Sixteen Candidates for a Minibinder Against Arsenate Reductase

The target is arsenate reductase from Marivirga atlantica, and the sequence used here may be one domain of it.

Target sequence: MEINFIYNSNALQEREALGYVKSLGNHKINETDVYNNALTERMLADIARKLNVMVSDLLDPENDKYKDELKDADFEDNDILKMICEDFSLLRTPIMLFKEGAKFVKSPYDTNSIDMALEDIQSTMANSDEK

Starting binder, 76 residues: MSFSEIASEMERLFQELKNNDLSKEELERRREEFLEFMEQFFELIKSGEIASPEEKARFIRYAQGFYKYLEIKLHQ

This is the structural model for those sequences.
């Protein structure tokens, strides 16, 4: 199974999550560090659709700028996408992205969340391989 | 370092986490060390080195054990 792991390489907990995911099995993990591989607004919109969330849900609720400036504001989706592309620290990471969908890694230290997300991805990919 | 030497260092760090009440600062240092060893293991694979089934099994065991215990310690 092939997974694109989208993460922030400056965050210890995200690097730990990546390492743990790589240890779990025979999955091909493609690494996308947001500081080395800039995501476009279009890619972020596609990711939100694959996550089945609002564009505003891509914003990291623990980010200081989000808390101080964005949390209570009513921005349009295009403005949010633009803001994320200008400052990827705003993006809620890590995200596991696969052919038919995506999942947030809810906690780098919650092994059940990571294990459940991988199990869901495996189930989704098995269904998509049906003809 | 060899795959075996990396796995032994990971085992040492896992046992330290499991058997000790580490301060927040000590825990952070051990997390950083453990991650560096995991990254070295993956760098050897990327360079074309081949880990034996035993070396892979040790890596998986210690990585899974360390992060499961880390979760427990962080939620105490």
């Amino acid at each position: 199974m092939e997974i694109n792991f989208i993460y922030n390489s400056n965050a210890l907990q995200e690097r730990e999550a990546l390492g743990y995911v790589k240890s779990l099995g025979n999955h091909k993990i493609n690494e996308t560090d947001v500081y080395n591989n800039a995501l476009t607004e279009r890619m972020l919109a596609d990711i939100a659709r694959k996550l089945n969330v609002m564009v505003s849900d891509l914003l990291d609720p623990e980010n200081d700028k989000y808390k101080d400036e964005l949390k209570d504001a009513d921005f349009e989706d295009n403005d949010i996408l633009k803001m994320i592309c200008e400052d990827f620290s705003l993006l809620r990471t890590p995200i596991m992205l696969f052919k038919e969908g995506a999942k947030f890694v809810k906690s780098p230290y919650d092994t059940n969340s990571i294990d459940m997300a991988l199990e869901d991805i495996q189930s989704t990919m098995a269904n998509s391989d049906e003809k | 370092m060899s795959f075996s030497e990396i796995a032994s260092e990971m085992e040492r760090l896992f046992q330290e986490l499991k058997n000790n009440d580490l301060s927040k600062e000590e825990l952070e240092r051990r997390r950083e060390e453990f991650l560096e060893f995991m990254e070295q293991f993956f760098e050897l694979i990327k360079s074309g080195e081949i880990a034996s089934p035993e070396e892979k099994a040790r890596f998986i065991r210690y990585a899974q054990g360390f992060y499961k215990y880390l979760e427990i310690k962080l939620h105490q």

The structures and binding effects described here are all computed, not measured, and would need experiments to confirm them.

The first candidate carries I60E/Q64L/E71D, three changes on the binder's third helix. It is predicted to bind about as well as the starting design, which stays the working design. Residue 60 only grazes the target's Ser23 as Ile, and as Glu it makes similarly light contact around Ser23, Leu24 and Gly25. Leu64 keeps Gln64's packing on the target's Tyr20 but loses Leu24. Asp71 keeps Glu71's hydrogen bonds to the side chain and backbone of the target's Thr111, and also its awkward closeness to Asp110, another negative charge. That may be why little changes: Asp and Glu carry the same charge.

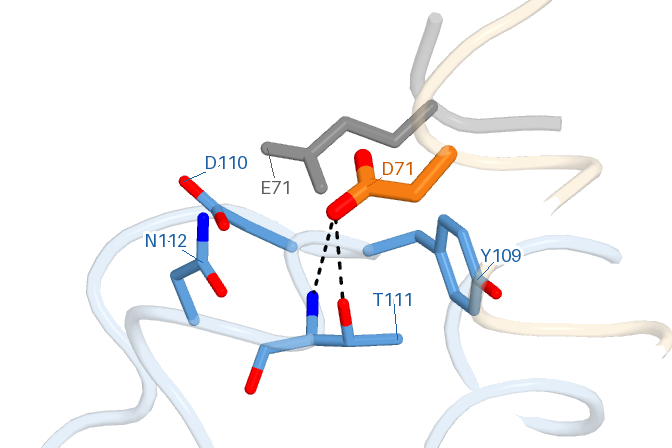
Close-up of E71D near the target's Tyr109, Asp110, Thr111 and Asn112, with the old side chain in gray, the new one in orange and the target's residues in blue. In every panel, a dashed line is a polar contact in that particular model; the discussion ignores those that don't recur across predictions.

The next candidate makes one change, R31K, on the second helix. It is a far poorer predicted binder, so the working design stands. Arg31 packs against the target's Leu12 and forms a salt bridge with Glu16. With Lys there, the model no longer settles on a reliable placement of the binder, so there are no new contacts to compare. Lys is positive too, so charge alone does not seem to be enough; the larger, flatter end of Arg may matter here.

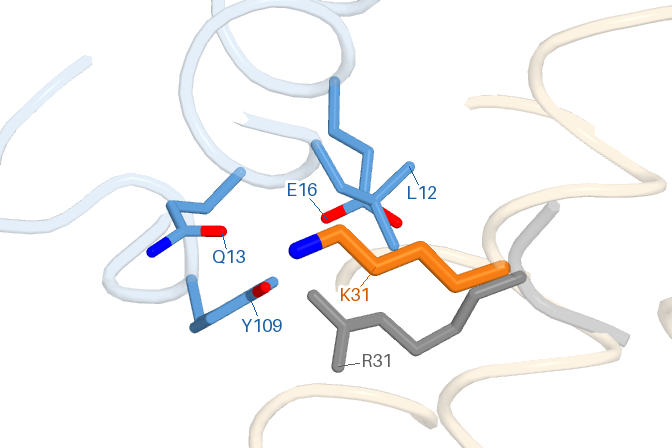
Close-up of R31K, laid onto the earlier design's pose, with the target's Leu12, Gln13, Glu16 and Tyr109.

R31Q/L35W/Q64P changes two neighbors on the second helix and one residue on the third. The candidate is expected to bind far worse and is dropped. In the working design, Arg31 holds Leu12 and Glu16, Leu35 packs on the target's Arg15 and Glu16, and Gln64 lies against Tyr20 and Leu24. None of these contacts can be traced in the variant, because its docked position is not trustworthy. Pro fits poorly inside a helix, which may contribute, but the three changes cannot be separated.

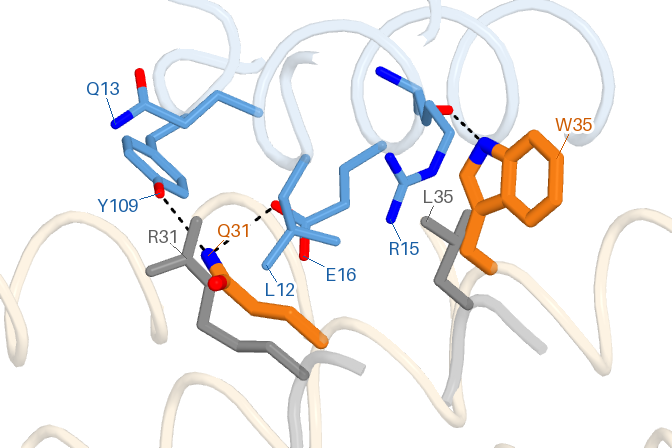
Close-up of R31Q and L35W with the target's Leu12, Gln13, Arg15, Glu16 and Tyr109.

F59L is a single change on the third helix. It is a better predicted binder and becomes the working design. Phe59 packs on the target's Ser23, and the smaller Leu59 does the same. Elsewhere, the binder's Lys68 loses its packing on Thr111. The contacts therefore do not explain the gain, though they do show that an aromatic ring is not needed at this spot.

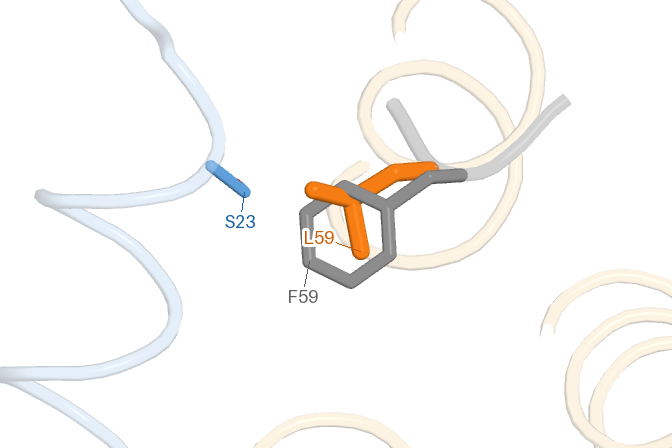
Close-up of F59L beside the target's Ser23.

F37Y/A63V/E71H comes next, with one change on the second helix and two on the third. This candidate is predicted to bind better, and all three changes are carried forward. Residue 37 has no steady contact with the target before or after. Ala63 only brushes Tyr20 and Ser23, while the larger Val63 packs on both. His71 gives up Glu71's hydrogen bonds to Thr111 but still packs on Asp110, now without a matching negative charge, which may ease some repulsion. Leu35 also gains packing on Leu12. Against that, Gln64 loses Leu24, Tyr67 loses Tyr20, and Lys68 loses a salt bridge with the target's Asp115. The gain belongs to the group, not to any one change.

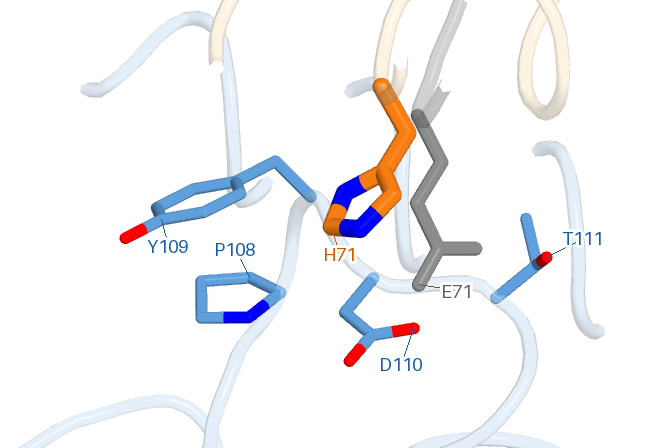
Close-up of E71H with the target's Pro108, Tyr109, Asp110 and Thr111.

L35R/K68E/L70V puts a positive charge on the second helix, swaps a positive for a negative one on the third, and trims a nearby Leu. It is expected to hurt binding badly, and the working design is kept. Leu35 now packs on Leu12, Arg15 and Glu16, whereas Lys68 has no steady contact and Leu70 only skims Glu16. The variant has no dependable pose. Placing Arg at 35, close to the target's own Arg15, is a plausible problem, but this candidate cannot isolate it.

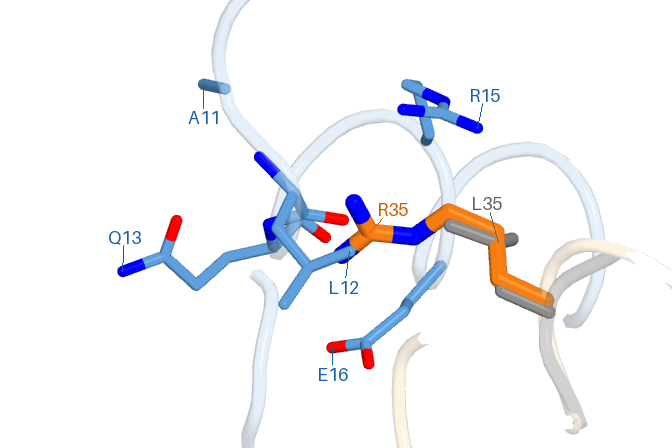
Close-up of L35R, laid onto the earlier design's pose, with the target's Ala11, Leu12, Gln13, Arg15 and Glu16.

E32L/S47N/I60A touches two places on the second helix and one on the third. This is a better predicted binder, and it becomes the working design. Glu32 already packs on the target's Leu12, and Leu32 keeps that contact with a greasy side chain in place of a charged one, a more natural match for Leu12. Residue 47 has no steady contact either way, and residue 60 grazes Ser23 both as Ile and as the smaller Ala. His71 also picks up packing on Tyr109. Leu32 is a reasonable suspect for the gain, but the three changes were not tested apart.

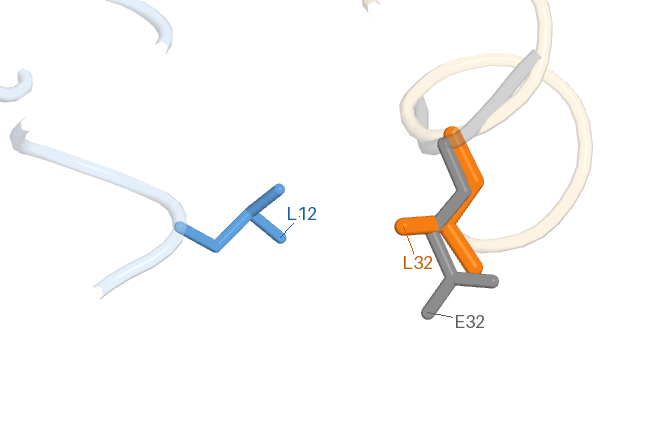
Close-up of E32L against the target's Leu12.

M38T/A60Y/Y67N spans the second and third helices. Its predicted binding is about level with that of the working design, which remains in place. Met38 packs on the target's Gly19, and the shorter Thr38 hardly reaches it. Tyr60 packs on Ser23, where Ala60 only grazed it. Asn67 exchanges Tyr67's contact with Glu16 for one with Tyr20. Gln64 gains a hydrogen bond to the backbone of Ser23, and Lys68 gains packing on Tyr20 and Thr111, while Leu59 loses Ser23 and Val63 loses Tyr20. Gains and losses may roughly cancel.

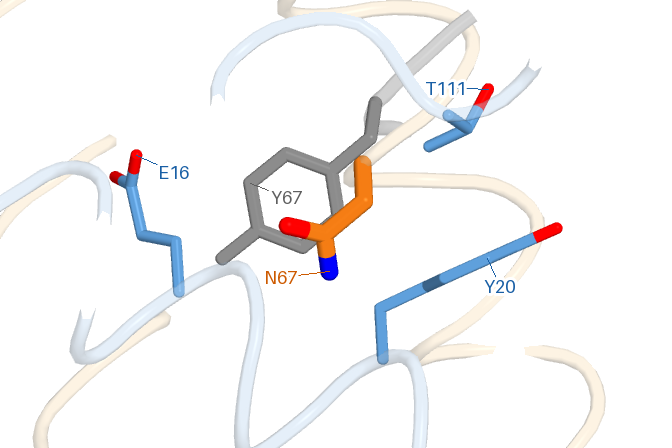
Close-up of Y67N with the target's Glu16, Tyr20 and Thr111.

E39N/F42L/V63Y changes three residues that all touch the target. The candidate is predicted to be far worse, and none of it is kept. Glu39 forms a salt bridge with the target's Arg15, Phe42 packs on Gly19, Lys22 and Ser23, and Val63 packs on Tyr20 and Ser23. The variant's position on the target cannot be relied on. Asn39 has no charge to offer Arg15, which may be part of the trouble, but the blame cannot be divided among the three.

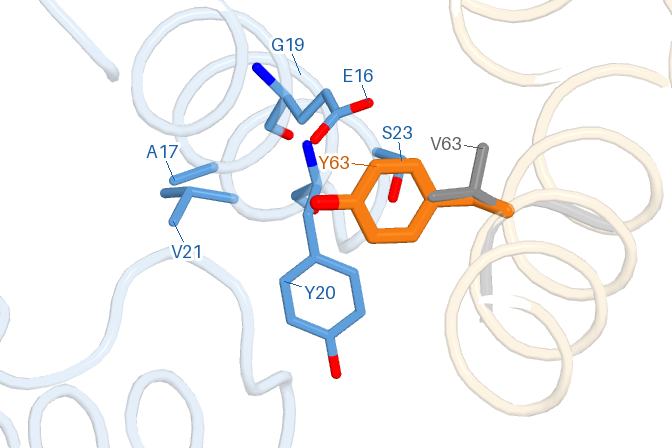
Close-up of V63Y, laid onto the earlier design's pose, with the target's Glu16, Ala17, Gly19, Tyr20, Val21 and Ser23.

L35R now appears by itself. It is a far poorer predicted binder, and the working design keeps its Leu. Leu35 packs on Leu12, Arg15 and Glu16. Arg35 still packs on Leu12, but it no longer packs on the other two and sits close to Arg15 with the same positive charge. Repulsion between the two, along with the lost packing, is a likely reason. This single change also shows that Arg at 35 is enough to cause a large predicted loss.

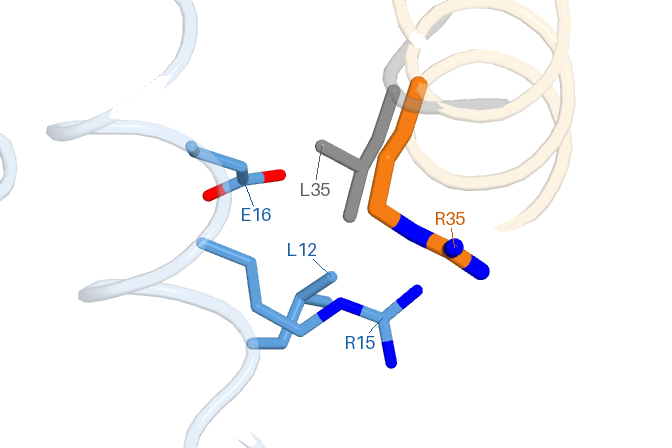
Close-up of L35R with the target's Leu12, Arg15 and Glu16.

E5A/F14Y/I45E alters two residues on the first helix and one on the second. Predicted binding is essentially unchanged, and the working design is retained. None of the three positions has a steady contact with the target, before or after. That fits the flat result, even though the changes remove one charge, add another and make a ring more polar.

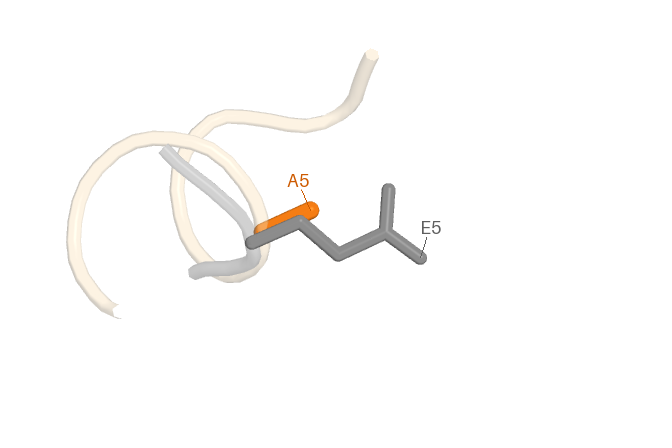
Close-up of E5A, with no target residue close enough to be drawn.

R30H is a lone change on the second helix, right beside the crucial-looking Arg31. It is expected to make little difference, and the working design stays as it is. Unlike its neighbor, residue 30 has no steady contact with the target, either as Arg or as His, so there is little for the change to disturb.

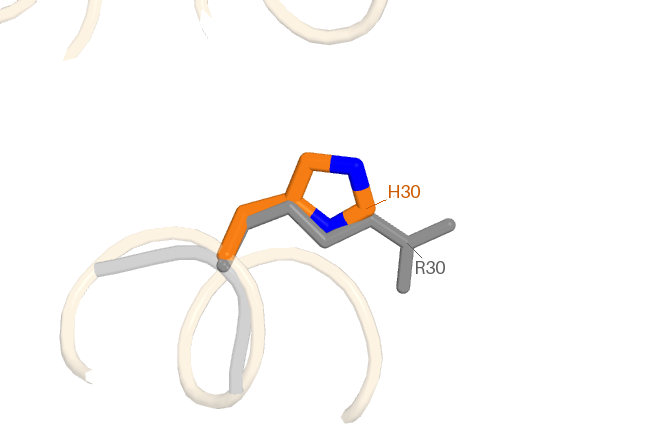
Close-up of R30H, with no target residue close enough to be drawn.

R31P/L32R/E39L replaces three contact residues on the second helix. The candidate is predicted to bind far worse, and it is set aside. Arg31 packs on Leu12 and Glu16 and pairs with Glu16's charge, Leu32 covers Leu12, and Glu39 pairs with Arg15. The variant yields no pose worth reading. Losing both salt-bridging side chains at once may well be costly, although Pro within the helix and Arg at 32 are tested here too.

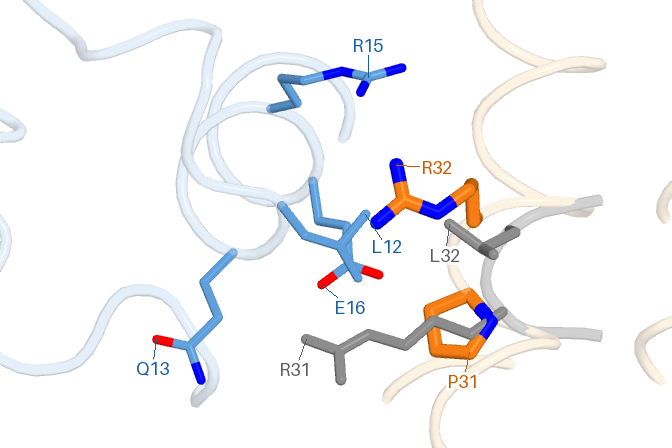
Close-up of R31P and L32R, laid onto the earlier design's pose, with the target's Leu12, Gln13, Arg15 and Glu16.

Y62D swaps an aromatic residue on the third helix for a negatively charged one. It comes out about even with the working design, which does not change. Neither Tyr62 nor Asp62 has a steady contact with the target, which is consistent with so drastic a swap having so little predicted effect.

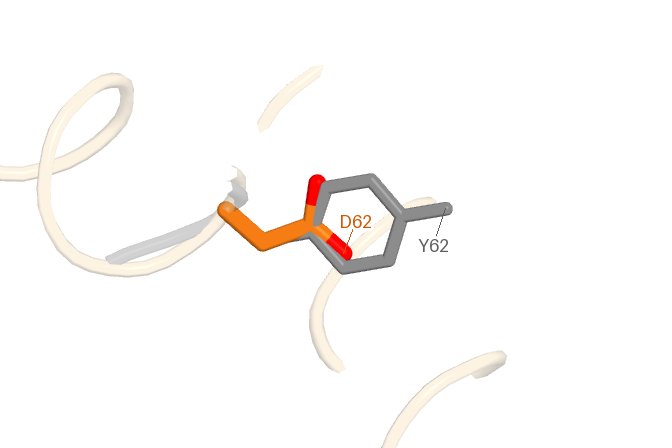
Close-up of Y62D, with no target residue close enough to be drawn.

L32T/L35Q/L70R makes three greasy positions polar or charged. It is a poorer predicted binder, though not among the most severe losses, and the working design holds. Thr32 scarcely meets Leu12, where Leu32 packed on it. Gln35 keeps all of Leu35's packing and adds a hydrogen bond to the backbone of Arg15. Arg70 gains a salt bridge with Glu16 and a hydrogen bond to the backbone of Tyr109. Tyr67 gains Tyr20, while Phe42 loses Gly19. The new polar contacts evidently do not make up the difference, perhaps because less greasy surface covers Leu12.

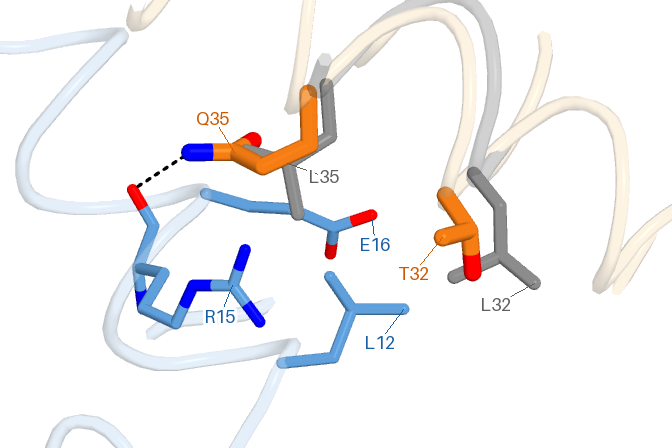
Close-up of L35Q and L32T with the target's Leu12, Arg15 and Glu16.

E28V/R31Q/L35V changes three residues along the second helix. It is expected to weaken binding greatly, and it is not adopted. Residue 28 only brushes Leu12 in either form, and Val35 keeps Leu35's contacts with Leu12, Arg15 and Glu16. Gln31 still packs on Leu12 and forms a hydrogen bond to Glu16, but the salt bridge is gone. Tyr67 even gains packing on Ala17, Tyr20 and Thr111. The missing charge at 31 is the clearest loss, though the change was not tested alone.

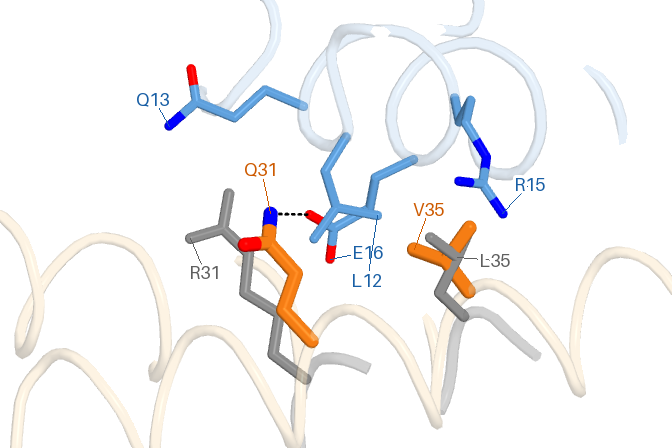
Close-up of R31Q and L35V with the target's Leu12, Gln13, Arg15 and Glu16.

The best design overall is therefore the one that took in F59L, then F37Y/A63V/E71H, then E32L/S47N/I60A. It is predicted to bind far better than the starting design, with a confident modelled interface.

Final binder: MSFSEIASEMERLFQELKNNDLSKEELERRRLEFLEYMEQFFELIKNGEIASPEEKARLARYVQGFYKYLHIKLHQ

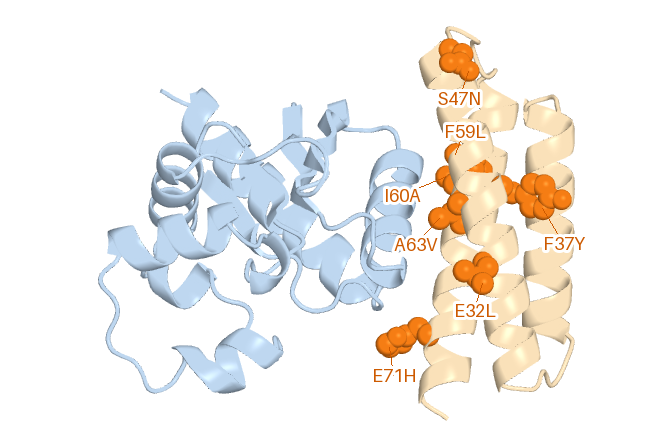
The whole final complex, with the target in pale blue, the binder in pale orange and the side chains that differ from the start as orange spheres.

What this target wants, by these predictions, is a second helix that matches its Leu12, Arg15 and Glu16. The predictions favor Arg at 31, facing Glu16: Lys alone is predicted to be far worse, and Gln and Pro appear only in candidates that lose badly. They favor an uncharged, greasy residue at 35, where Arg alone is very costly; Trp, Gln and Val also sit in losing groups, so Leu is the safest choice. Leu at 32 suits Leu12, and Glu at 39 suits Arg15, though the evidence for both comes from grouped changes. The same caution applies to keeping Phe at 42, which packs on Gly19, Lys22 and Ser23.

On the third helix, Leu is favored over Phe at 59, beside Ser23, and this was tested alone. Val at 63 and His at 71, near Tyr109 and Asp110, arrived together in a better candidate, so their separate worth is unknown. Positions 38, 60 and 67 seem more forgiving, judging from a grouped candidate that broke even. The things to avoid are a positive charge facing Arg15, the loss of the positive charge facing Glu16, and, more tentatively, Pro within the contact helices. Changes at positions that never touch the target, such as 5, 14, 30, 45 and 62, are predicted to do little for binding either way.